Designing an antibody against an AsnC family regulator

The surface this antibody covers is built from two helices and the loops and strands beside them. One helix offers small side chains and a glutamate, the other mixes charged residues with a leucine, and a proline-bearing loop between them presents both nonpolar surface and exposed backbone. The target is an AsnC family transcriptional regulator from Actinomycetota, possibly a single domain of it.

Target sequence: MVEAFLLIQCDMGTGAAVTGEIRKVPGVVLAHYVTGPYDLVARVEAEDLGTLSKLVDEVQLVPGVTRTMTCPILKV

Starting antibody Fv: VH: EVKLQQSGAELARPGTSVKLSCKASGYLSTRTLFQWIKQRPGQGLEWIGAVIWRSGVTRFSQKFKGKATLTADKSSSTAYMQLSSLSSEDSAVYFCARRVVEVSDRTYYIGMYWGQGTSVTVSA VL: DIVMTQSQKFMSTSIGDRVSITCKASQNIYFFLAWYQQKPGQSPKLLIYSASNRNTGVPDRFIGSESGTDFTLTISNMQSEDLADYFCQQLSPLDGAFGAGTKLELK

Residues are numbered sequentially along each chain. Antibody residues are labelled heavy or light, and unlabelled residues belong to the target. All structures and outcomes here are computed, and none has been confirmed by experiment.

At the start, the heavy chain lies along K54, D57, E58 and L61 and reaches D11 with its third CDR loop. The light chain covers T14, A17 and E21, and both chains meet at P63. This design is the first running best, and each trial modifies the running best and is judged against it.

Trial 1. Heavy R31→D and light F31→I, both in CDR1, greatly reduce predicted binding. The arginine had hydrogen bonded to the backbone of Q60, V65 and T66, while the phenylalanine rested against T14 and A17. The variant cannot be placed reliably. A short, acidic aspartate cannot donate those bonds, though either replacement could be responsible.

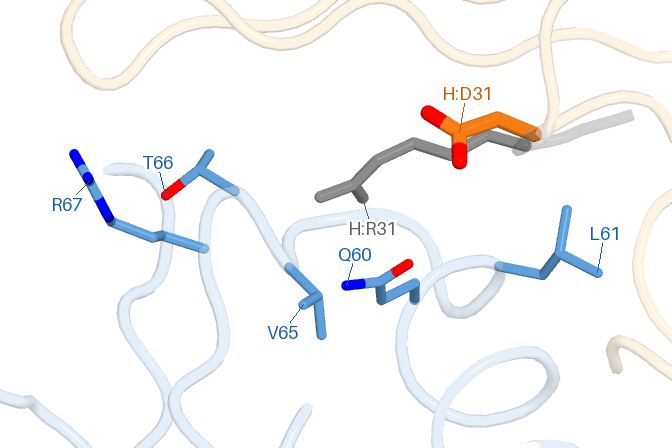
Heavy R31→D overlaid on the earlier pose near Q60, V65 and T66, with the old side chain gray, the new one orange and target residues blue. Dashes in these pictures mark polar contacts in a single prediction; the text goes by what most predictions agree on, which may be fewer bonds.

Trial 2. With light N28→R and F32→M in CDR1, the modelled interface improves. N28 only grazed K24, and the arginine finds no lasting partner. Methionine keeps the ring's contacts with A17, E21 and P63 but gives up V62. Its flexibility may suit this spot, although the contacts do not explain the gain. Both replacements enter the running best.

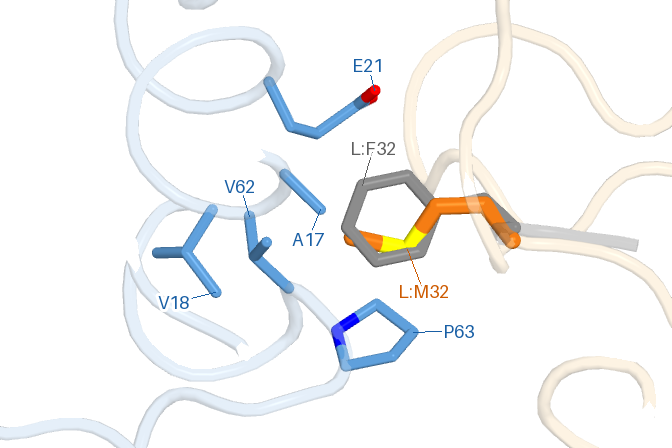
Light F32→M beside A17, E21, V62 and P63.

Trial 3. Heavy R59→L in CDR2, together with light F31→L, is predicted to weaken binding sharply. Heavy R59 had touched P26 and formed a salt bridge with E58, and light F31 had covered T14, A17 and P63. Leucine supplies neither a charge nor a flat ring, and no dependable pose emerges.

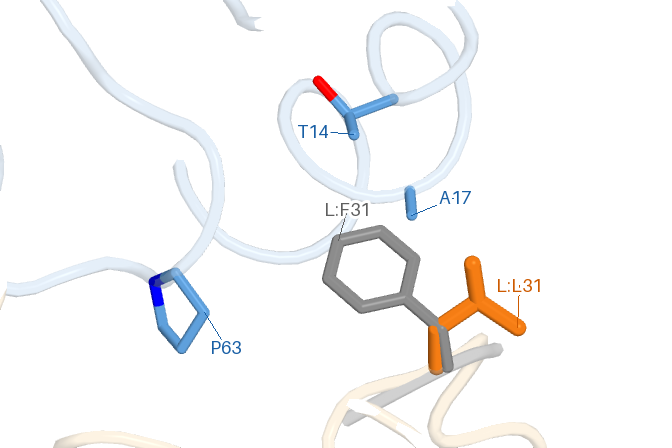
Light F31→L overlaid on the earlier pose near T14, A17 and P63.

Trial 4. Light S50→N in CDR2, with light L91→F and P93→I in CDR3, is expected to hurt. The asparagine makes no stable contact, while the phenylalanine leans more fully on P63. Isoleucine trades proline's contacts with L61 and V62 for a backbone hydrogen bond to E21. Meanwhile heavy R99 and V101 lose L61, and heavy I110 loses P63, suggesting a looser hold on the nonpolar center.

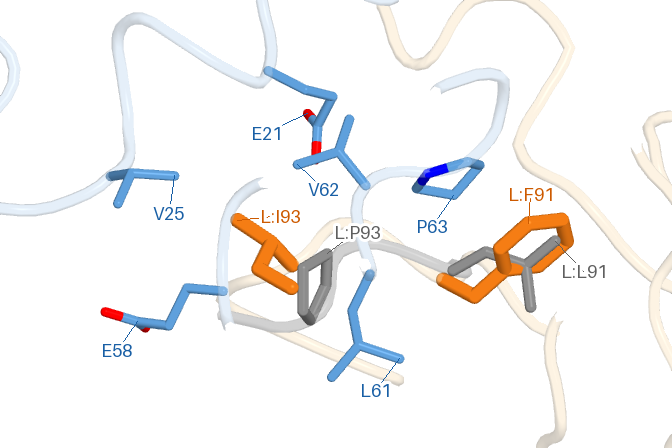
Light P93→I and L91→F near E21, L61, V62 and P63.

Trial 5. The modelled interface deteriorates badly under heavy R31→L, light F31→G and light P93→L, leaving no trustworthy pose. These remove the arginine's backbone bonds, the ring over T14 and A17, and the rigid proline against L61 and V62. Their separate costs cannot be told apart.

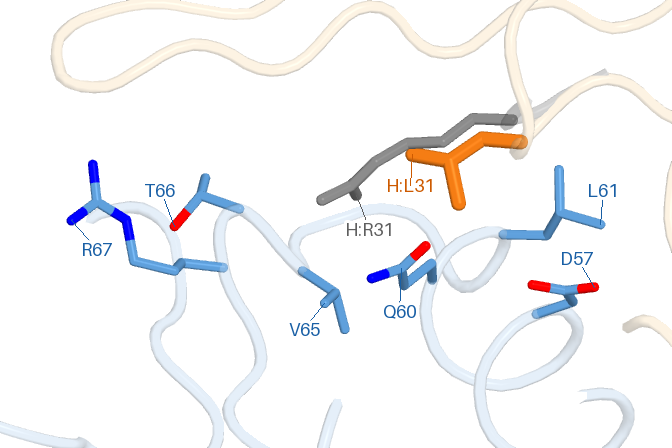
Heavy R31→L overlaid on the earlier pose near Q60, V65 and T66.

Trial 6. Heavy R99→M and T107→L in CDR3, plus light Y30→W in CDR1, are expected to reduce affinity greatly. Heavy R99 had hydrogen bonded to the L61 backbone, heavy T107 brushed D11 and T66, and light Y30 lay against A17. The new pose is uncertain. Losing the arginine's bond or crowding the helix with tryptophan could each contribute.

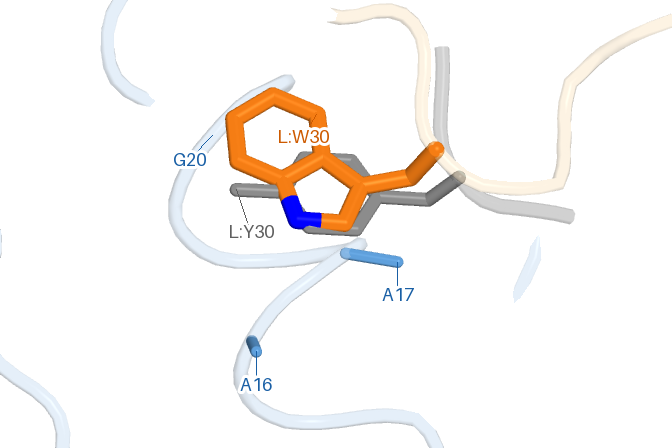
Light Y30→W beside A16, A17 and G20.

Trial 7. Light F31→Y and L94→F, the latter in CDR3, are predicted to strengthen binding. Tyrosine keeps the contacts with T14, A17 and P63 and adds a hydrogen bond to the P63 backbone, a natural role for its hydroxyl. The larger side chain at light 94 retains K24 and E58 and extends to V25 and V62, while heavy V57 gains E58. Either replacement may help, and both are carried forward.

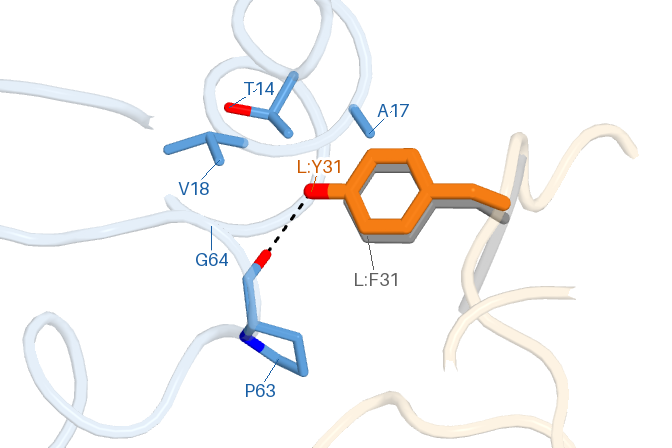
Light F31→Y near T14, A17, P63 and G64.

Trial 8. After heavy T30→K in CDR1 and V101→I in CDR3, predicted binding is essentially unchanged. Lysine just reaches Q60, where threonine had no steady partner. Isoleucine turns a marginal contact with L61 into firmer contact with L61 and P63. However, heavy V57 loses E58 and light F94 loses V62, perhaps cancelling the benefit. The running best stays as it is.

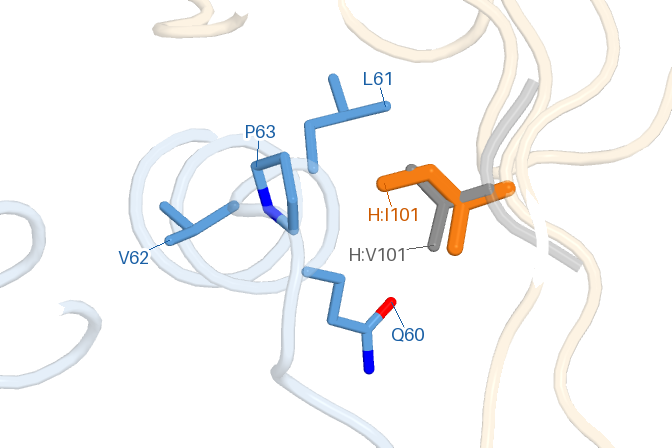
Heavy V101→I near Q60, L61, V62 and P63.

Trial 9. Heavy V101→S and light S92→N, both in CDR3, are expected to hurt considerably. Serine skims L61 as valine did, and asparagine preserves the hydrogen bond to E21. Heavy Y108 gains a backbone bond to D11, but heavy V57, heavy I110 and light Y30 lose E58, P63 and A16, respectively. A polar group beside L61 may be unwelcome, though these shifts hardly account for so large a drop.

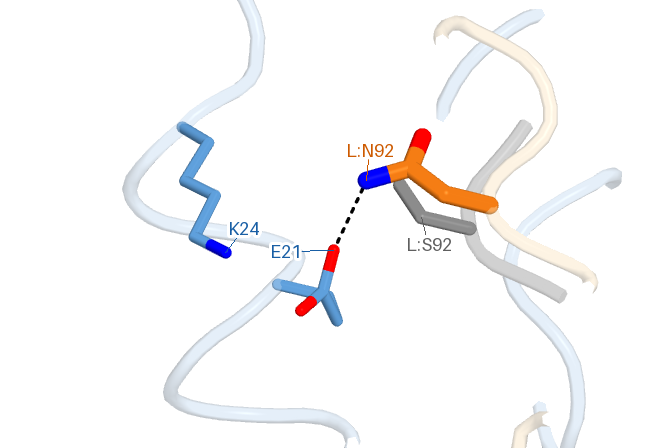
Light S92→N beside E21 and K24.

Trial 10. Predicted binding falls steeply with heavy R31→S, heavy I52→N and light Y31→L. Heavy I52, in CDR2, had pressed against E58 and L61, and asparagine makes that spot polar. The other replacements remove the groups bonding to the backbone of Q60, P63, V65 and T66. No convincing placement remains.

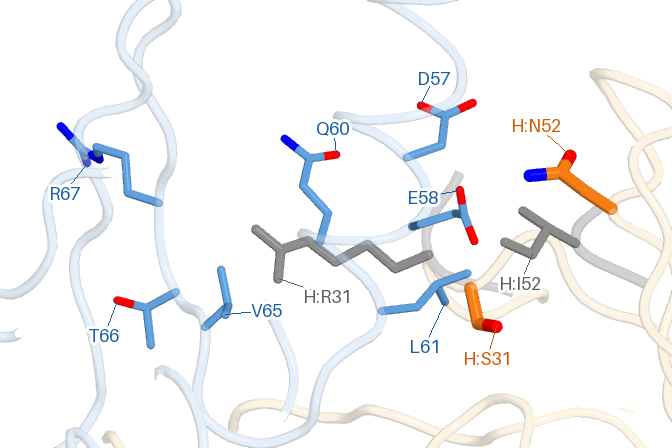
Heavy R31→S and I52→N overlaid on the earlier pose near E58, Q60, L61, V65 and T66.

Trial 11. Heavy T107→K and light S92→D are expected to reduce affinity. Lysine touches D11 as threonine did, without forming a salt bridge. Aspartate does pair with K24, but it exchanges serine's hydrogen bond to E21 for a close approach of like charges. That repulsion may outweigh the new pairing, and light F94 also slips off K24 and V62.

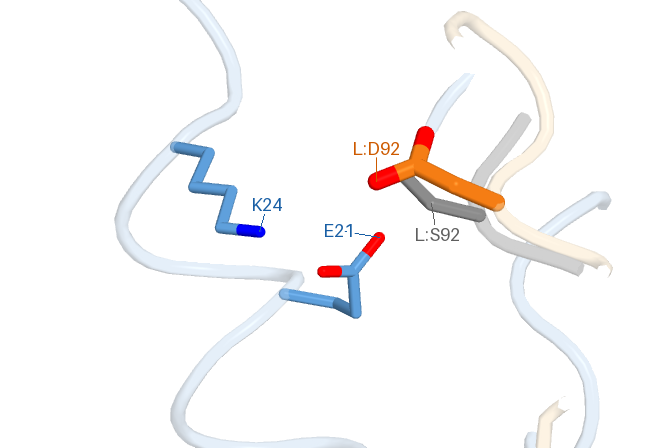
Light S92→D beside E21 and K24.

Trial 12. With heavy V57→T in CDR2, light M32→F and light P93→T, the modelled interface deteriorates markedly. Heavy T57 hydrogen bonds to E58 but leaves K54. The restored phenylalanine moves from A17 and E21 toward T14 and G64, and light T93 touches E21 instead of L61 and V62. Light Y31 now reaches D11, while heavy R31 loses its bonds to V65 and T66. The antibody appears to have shifted, and the new bonds do not seem to compensate.

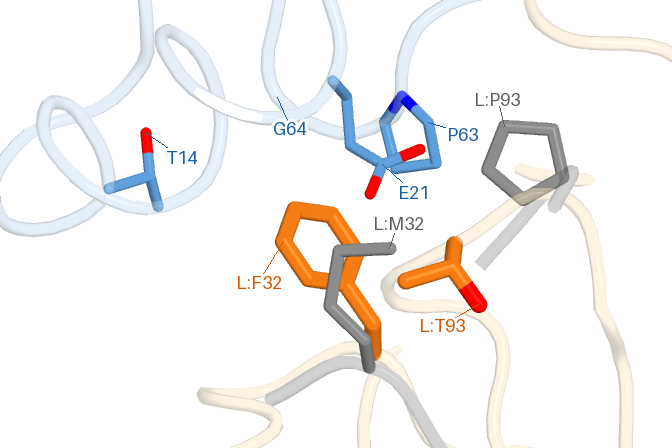
Light M32→F and P93→T near T14, E21, P63 and G64, with the old binder overlaid on the new pose.

Trial 13. Light S92→Q and P93→F are predicted to weaken binding severely, and the pose becomes unreliable. Serine had bonded to E21 and proline had nestled against L61 and V62. Larger side chains may not fit here, and removing proline could also loosen the loop.

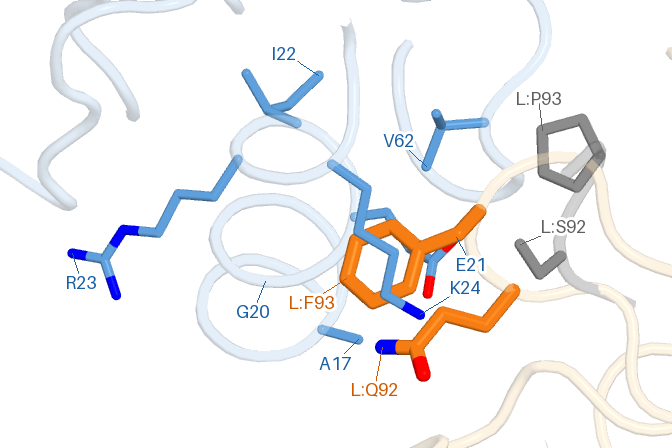
Light P93→F and S92→Q overlaid on the earlier pose near A17, E21, K24 and V62.

Trial 14. Heavy T30→K and V101→I, now joined by light L91→Q, are expected to enhance affinity. Lysine again grazes Q60 and isoleucine sits against L61. Glutamine only brushes P63, as leucine did, while light F94 loses K24 and V62 and heavy V57 loses E58. Because the heavy pair alone was neutral in trial 8, the glutamine appears to make the difference in this setting, though the contacts do not show why. All three join the running best.

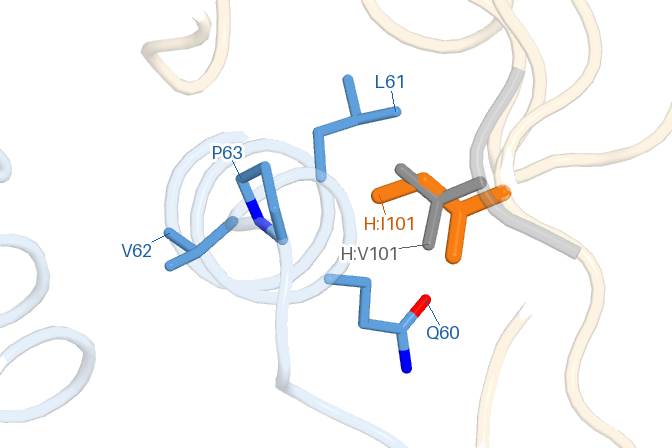
Heavy V101→I beside Q60, L61, V62 and P63.

Trial 15. Heavy R106→W in CDR3 and light Y31→D reduce predicted binding substantially. The arginine had lightly touched a patch including D11 and D39, whereas tryptophan finds no consistent contact. Aspartate keeps only a glancing touch on T14, giving up A17, P63 and the backbone bond. It is probably too short and polar to stand in for the ring.

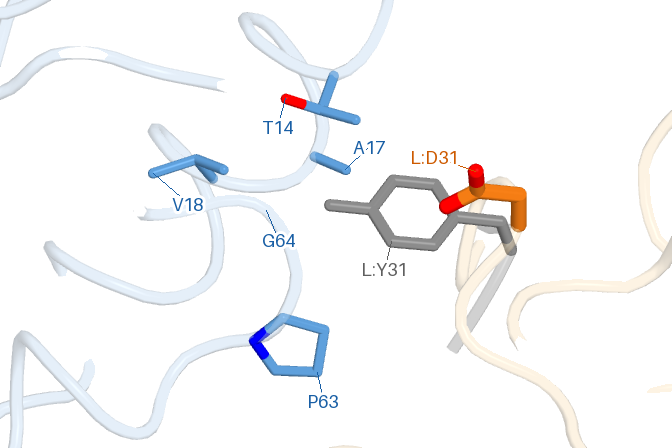
Light Y31→D near T14, A17 and P63.

Trial 16. Heavy L33→I in CDR1 and light Y31→M are expected to hurt a great deal. Isoleucine meets L61 more fully than leucine did, and methionine still covers T14, A17 and P63. Yet the bond to the P63 backbone disappears, and heavy S55 and V57 lose D57 and K54. That bond alone is an incomplete explanation, since phenylalanine served earlier without it, so ring shape may matter too.

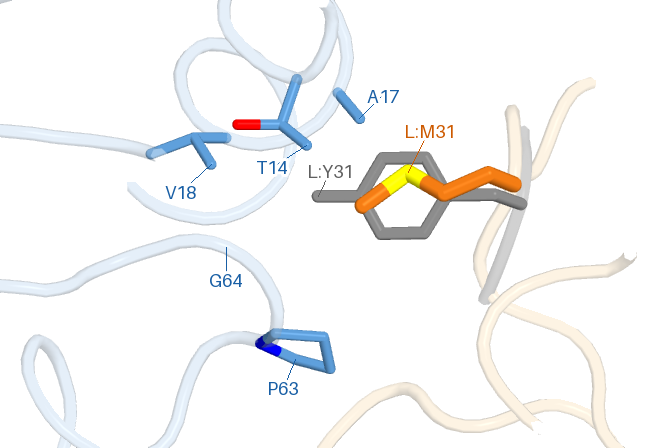
Light Y31→M near T14, A17 and P63.

The best design overall comes from trial 14. It carries heavy T30→K and V101→I with light N28→R, F31→Y, F32→M, L91→Q and L94→F. Its predicted binding is greatly improved over the start, and its interface is modelled with confidence.

Final design: VH: EVKLQQSGAELARPGTSVKLSCKASGYLSKRTLFQWIKQRPGQGLEWIGAVIWRSGVTRFSQKFKGKATLTADKSSSTAYMQLSSLSSEDSAVYFCARRVIEVSDRTYYIGMYWGQGTSVTVSA VL: DIVMTQSQKFMSTSIGDRVSITCKASQRIYYMLAWYQQKPGQSPKLLIYSASNRNTGVPDRFIGSESGTDFTLTISNMQSEDLADYFCQQQSPFDGAFGAGTKLELK

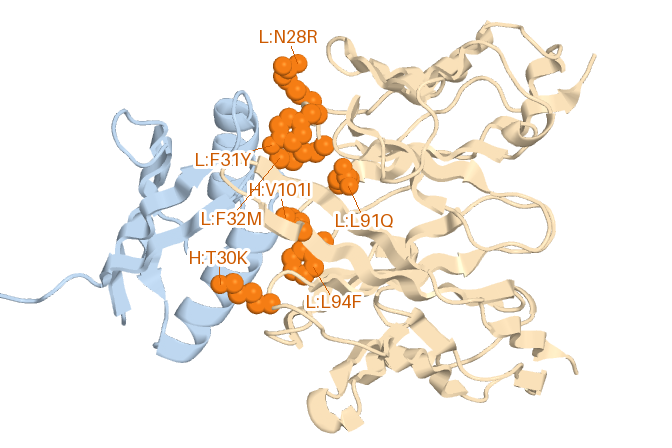
The final complex, with the target pale blue, the binder pale orange and side chains that differ from the start as orange spheres.

What does this target want from a binder? Since replacements always came in groups, the lessons are inferences. The predictions favor nonpolar cover over L61, V62 and P63, supplied by heavy I52, I101, Y108 and I110 and light M32 and P93. They favor an aromatic ring at light 31, with tyrosine also bonding to the P63 backbone. Around this center, they favor arginines at heavy 31 and 99 for exposed target backbone, and at heavy 54 and 59 for the acids D57 and E58.

The predictions argue against nonaromatic residues at light 31, against replacing heavy R31 or light P93, and against enlarging light S92, including with an acid next to E21. Every variant with one of these changes is predicted to bind less well, even when it adds a hydrogen bond or salt bridge.